The target is bacterial ribosome-binding factor A, a protein that helps the small ribosomal subunit mature. The site spans helical residues, both charged and nonpolar, along with neighbouring strands and loops. The binder is a helical minibinder of 76 residues.

Target sequence: MKRIDDVVRRVIGEALLDKVADPRIGLVSVTRVEVSPEFDTARVWVTVLGDSVVRERSLAGLRSAAPFLQSEIAKAVRMRRVPRLRFLYDDAVDRGFRVDEALRGLGPETESGETGDGDGGRSDA

Starting binder: SKDEQVRQAAYFLLLVLPQERPDEAAYRELEPKILKLNPEDLIKEFKKRIEKIPDDPFLQKQAKKILKRMEEIAAQ

The predicted pose of the binder on its target:
Amino acid sequence: MKRIDDVVRRVIGEALLDKVADPRIGLVSVTRVEVSPEFDTARVWVTVLGDSVVRERSLAGLRSAAPFLQSEIAKAVRMRRVPRLRFLYDDAVDRGFRVDEALRGLGPETESGETGDGDGGRSDA
Amino acid sequence: SKDEQVRQAAYFLLLVLPQERPDEAAYRELEPKILKLNPEDLIKEFKKRIEKIPDDPFLQKQAKKILKRMEEIAAQ
């Protein structure tokens, strides 16, 4: 990971914790940043605690906060240009959690095959 | 379910905690407990671990915020 990627990740993470007050943004963590070689964009992977509704609201709030976050980056880092931020969802937490759950043999795995849409019908072969 | 939501929040918190030695051993100790402990005992375990976080004010604040969310979910 490039040094600039780590600095930008830290700046965004700290700003989200202390300076951004958008109520749409839930509990988020910046997991990875990739600043383009030309410094015109930065991909910002985030994970969000909650269901898909909370996730989408949080992403919308993050996109609305992007100009403020870009100004924070500009204050902290001397760059030829300040990158536009592209927020991407990192679902590694959800995937890791479900894999661990399955490997330990806990109940949710046995229920996945019973989530058919039609109630009252089990006459299928 | 509330229990599943607390467990997901615990896993989210685990990813925030420092993964360096000696804290690497704490991570491996806590991860299996996420699926085994009831929500209240799980919250107690993570509270103890947060108290051991190195002097990093932003990490401590982040971890405490997630822990508070776990407590709120469990209380619903």

All structures and outcomes here are model predictions, plausible but untested by experiment.

At the start, the binder's helix 1 lies across the target's L49, V93 and F97. Helix 2 meets the target's D100 and R104, and helix 4 reaches its L17, D18 and L27. Every mutation is in the binder and is made on the best design so far.

The first trial is A9→L, at a helix 1 alanine resting against the target's L49. Relative to the starting design, it makes the predicted interaction weaker. The model finds no reliable placement for the binder, perhaps because a close fit against L49 leaves little room for leucine.

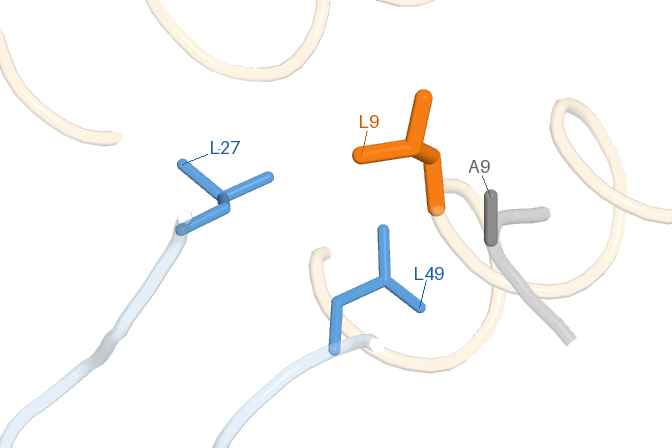
A9→L beside the target's L27 and L49, with the old side chain in gray, the new one in orange and target residues in blue. The close-ups each come from a single predicted structure, whose polar contacts are dashed; a bond that most other predictions lack is treated as absent in the text.

F12→S changes a helix 1 ring that lies against the target's L27, V28, S29, T47, V48 and L49. The variant is predicted to bind less favorably than the starting design. Its position on the target is uncertain, and a small polar serine probably leaves this largely nonpolar patch uncovered.

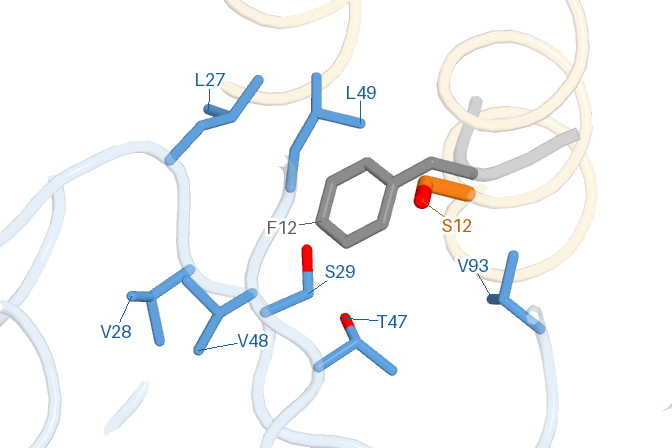
F12→S among the target's L27, V28, S29, T47, V48, L49 and V93.

F12→R puts arginine in place of the same ring. Its computed affinity trails that of the starting design by a wide margin, again without a dependable binding arrangement. Length alone seems no substitute for phenylalanine, and burying a charge here is likely costly.

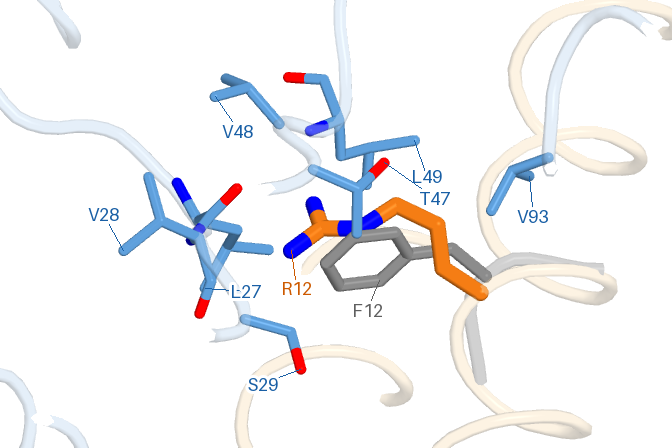
F12→R laid onto the earlier design's pose, with the target's L27, V28, S29, T47, V48, L49 and V93.

R7→W replaces a helix 1 arginine that leans on the target's F97. With tryptophan present, predicted binding appears greatly diminished. The model cannot settle the complex, so the cause is unclear, though a rigid double ring may not fit where a flexible chain does.

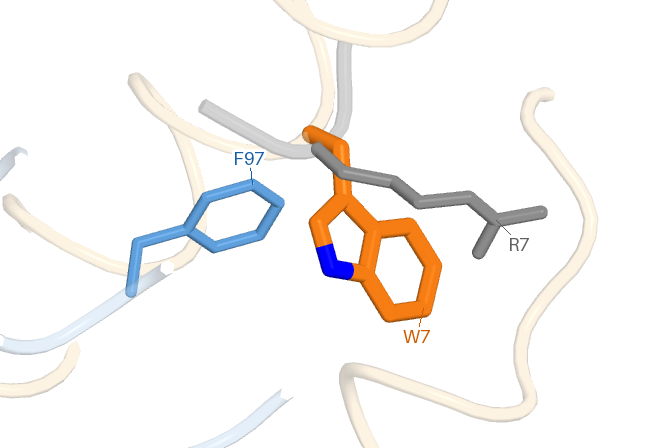
R7→W laid onto the earlier design's pose, beside the target's F97.

E4→M alters a helix 1 glutamate that touches the target's F97 and sits near the like charge of its E101. The mutation has essentially no effect on modelled binding. Methionine contacts both residues, and the binder's I66 settles against the target's L27, but removing the repulsion is apparently not enough. The starting design stays.

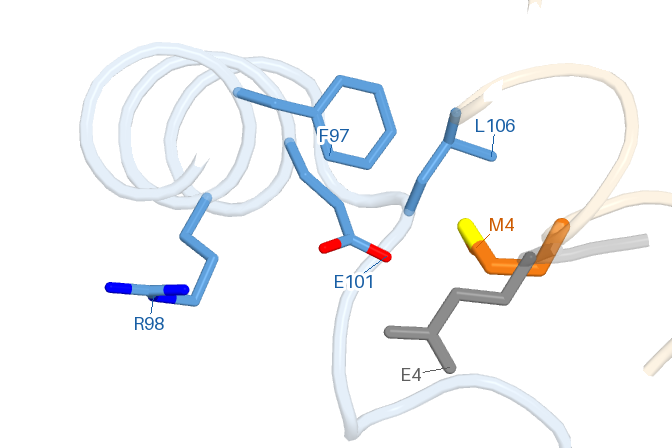
E4→M near the target's F97, R98, E101 and L106.

The next trial combines Y11→Q + L35→I + I66→H. In the binder, Y11 covers the target's V93 and G96, L35 in helix 2 meets its F97, D100 and R104, and I66 in helix 4 grazes its L27. The set seems to hurt predicted binding, and no trustworthy pose emerges. Losing a ring, shifting a branch point and adding polarity could each matter, but their effects cannot be separated.

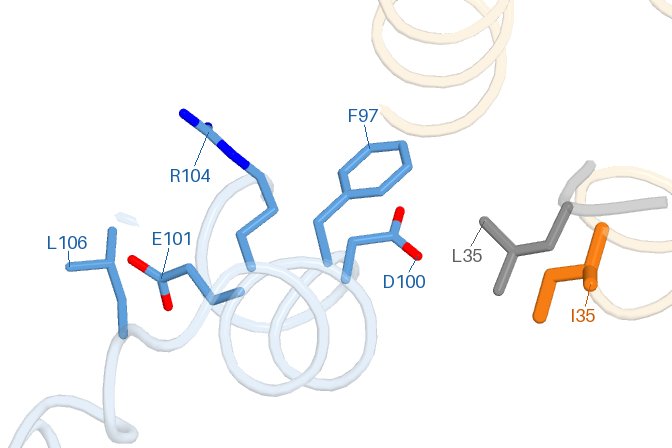
L35→I near the target's F97, D100, E101, R104 and L106.

L15→Y changes a helix 1 leucine that touches the target's V93. Relative to the starting design, it makes the predicted interaction stronger. Tyrosine keeps V93 and also reaches the target's T31, although the binder's F12 loses touch with L27 and S29 of the target. The longer ring, with its polar tip, plausibly suits this partly polar surface. This becomes the best design so far.

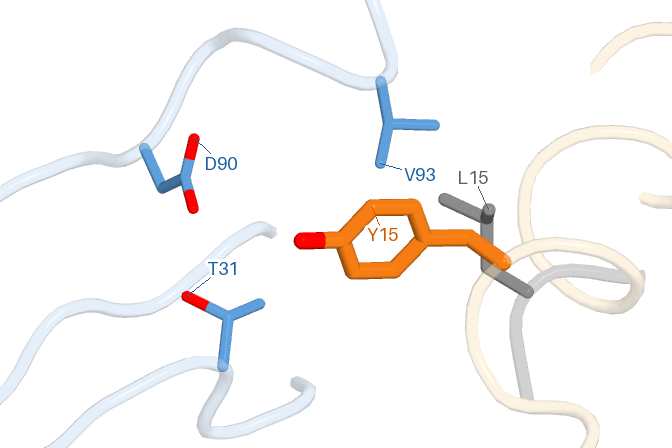
L15→Y with the target's T31, D90 and V93.

Y11→E replaces a ring that now lies over the target's V93, G96 and F97 and hydrogen-bonds to its D100. This variant is predicted to bind less favorably than the best design so far. Glutamate only brushes F97, and the binder shifts, with its R7 and Q8 leaving F97 as its Y15 moves onto it. The likely costs are the lost ring surface and a negative charge where D100 had a hydrogen-bond donor. Y11 stays.

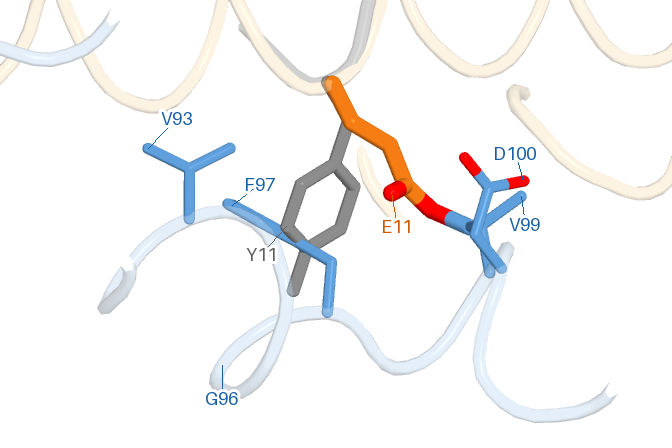
Y11→E with the target's V93, G96, F97, V99 and D100.

L35→F changes the helix 2 leucine, which by now contacts the target's F97, D100, E101 and R104. The computed affinity far exceeds that of the best design so far. Phenylalanine has the same neighbours, so the gain probably comes from a broad ring fitting better against F97 and the nonpolar stems of the charged residues. The binder's E4 also gains contact with F97 and a salt bridge to the target's R98. The mutation is carried forward alongside Y15.

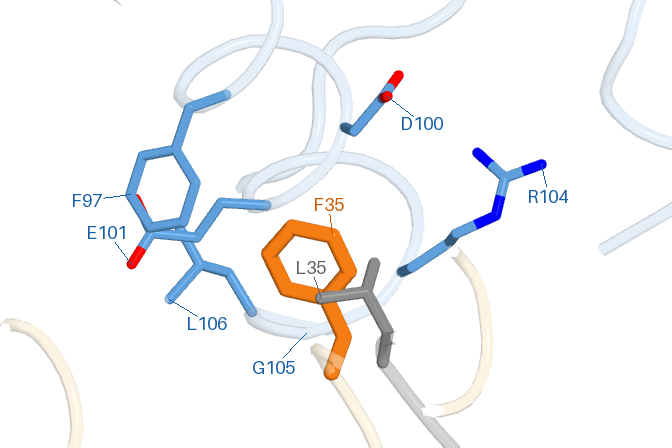
L35→F with the target's F97, D100, E101, R104, G105 and L106.

K64→E reverses a charge in helix 4, at a position with no lasting target contact. Predicted binding appears unaffected. Glutamate also stays clear of the target, which probably explains the indifference, and the mutation is not kept.

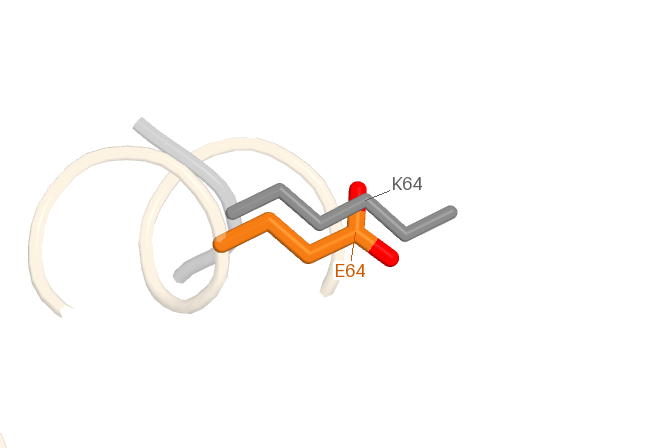
K64→E, with no target residue close enough to be drawn.

F35→M returns to the ring set against the target's F97, D100, E101 and R104. Introduced into this binder, it impairs modelled binding. Methionine touches the same residues, but the salt bridge from the binder's E4 to the target's R98 disappears. As with leucine, a non-aromatic chain seems to fill this spot less well, and F35 remains.

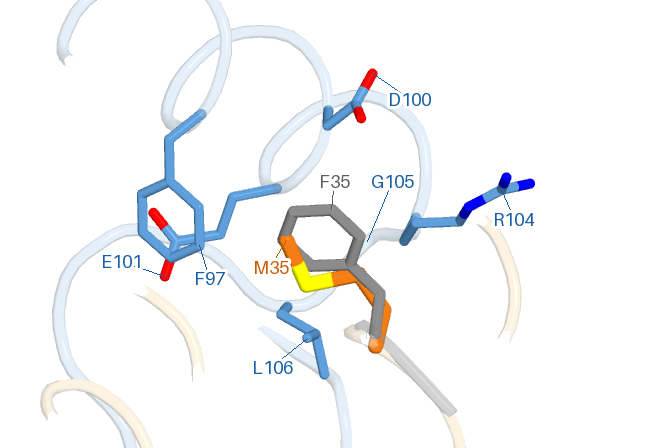
F35→M with the target's F97, D100, E101, R104, G105 and L106.

Next comes E4→R + E31→V + I73→L. The binder's E4 touches the target's F97 and pairs with its R98, but lies near E101. Similarly, E31 in helix 2 pairs with the target's R104 while pressing against D100, and I73 in helix 4 makes no regular contact. The combination seems to help predicted binding.

R4 keeps F97 and forms a salt bridge with E101, V31 rests on D100, and L73 stays off the target. The binder's F35 also reaches the target's L106. Relieving like-charge encounters may outweigh the original salt bridges, though no single mutation can take the credit. All three are carried forward.

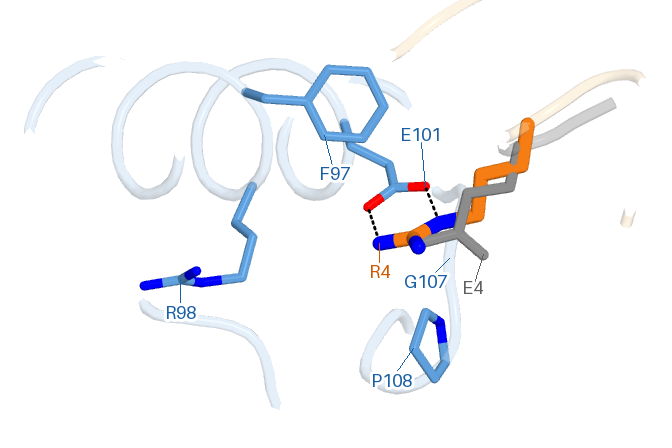
E4→R near the target's F97, R98, E101, G107 and P108.

Q19→N shortens a loop residue that has no persistent contact with the target. Relative to the best design so far, the predicted interaction is neither stronger nor weaker. Asparagine finds no partner either, as might be expected of a modest change off the interface, and is not retained.

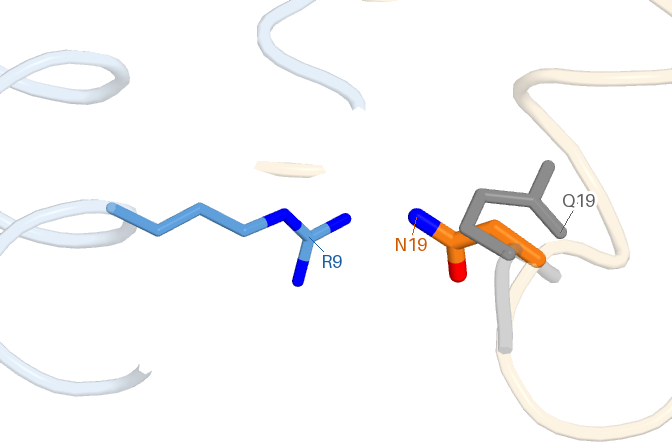
Q19→N with the target's R9.

Q19→N + P54→K + Q62→L changes two loop residues that lie off the target, plus a helix 4 glutamine that touches the target's L17 and hydrogen-bonds to its V28 backbone. The variant is predicted to bind about as favorably as the best design so far. N19 and K54 make no stable contacts, L62 keeps L17 without the hydrogen bond, and the binder's R4 picks up the target's P108. That bond may be dispensable, or its loss may be offset. The set is not adopted.

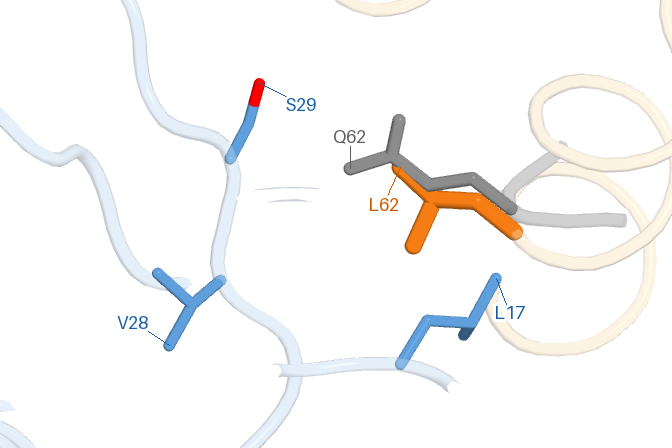
Q62→L with the target's L17, V28 and S29.

In R4→W + Y27→A + K65→M, the outgoing arginine touches the target's F97 and pairs with its E101. The helix 2 tyrosine hydrogen-bonds to the target's D100, and the helix 4 lysine lies along its L17 and L27. The computed affinity falls far behind that of the best design so far. W4 contacts F97 and the target's E109, A27 no longer reaches the target, and M65 keeps the lysine's neighbours. Losing the polar links to D100 and E101 is a plausible cause, although the mutations are not tested separately.

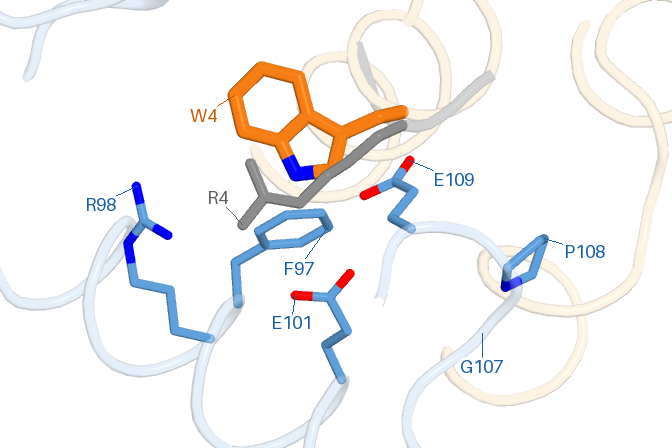
R4→W near the target's F97, R98, E101, G107, P108 and E109.

A9→N revisits the alanine against the target's L49. With asparagine there, predicted binding appears sharply diminished. The contact with L49 persists, but now sets a polar amide against a nonpolar side chain. Taken with the leucine result, this suggests a tight spot that disfavors extra bulk, especially polar bulk.

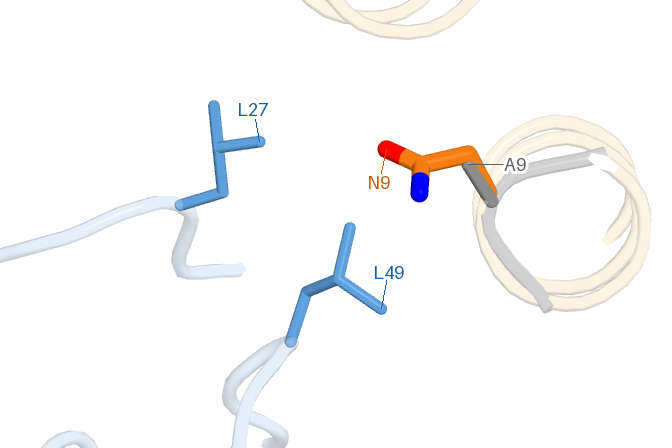
A9→N beside the target's L27 and L49.

The best design overall carries E4→R + L15→Y + E31→V + L35→F + I73→L. It is predicted to bind far better than the starting design, and its interface is modelled with confidence.

Final binder: SKDRQVRQAAYFLLYVLPQERPDEAAYRELVPKIFKLNPEDLIKEFKKRIEKIPDDPFLQKQAKKILKRMEELAAQ

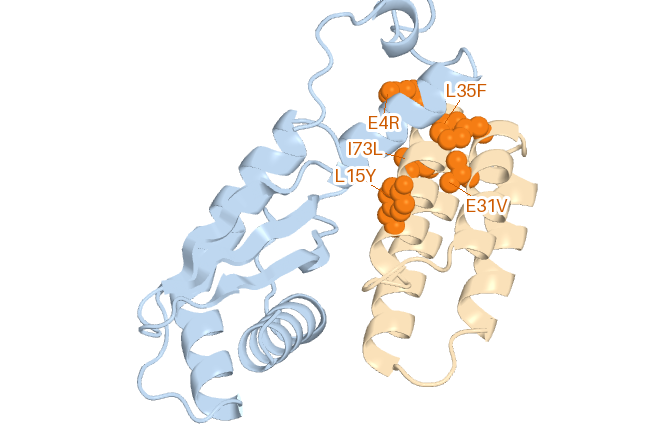
The whole final complex, with the target in pale blue, the binder in pale orange and side chains that differ from the start as orange spheres.

For this target, the predictions favor aromatic side chains at the main packing positions. On the binder, these are F12 over the target's L27, T47, V48 and L49, Y15 on its V93, Y11 across V93, G96 and F97, and F35 between F97 and R104. Bulk is not favored everywhere: alanine fares best at binder position 9, and arginine fares much better than tryptophan at 7.

Around the target's acidic D100 and E101, the predictions favor hydrogen-bond donors from the binder's Y11 and Y27, a positive R4 and a neutral V31, though the evidence for the last three comes from combined mutations. Helix 4 completes the modelled interface, with F58, K61, Q62, K65 and R69 spread over the target's L17, D18 and L27, while the changes tried at binder positions 19 and 64 matter little. The predictions argue against polar or charged replacements for F12, larger residues at 9, glutamate at 11 and giving up the ring at 35.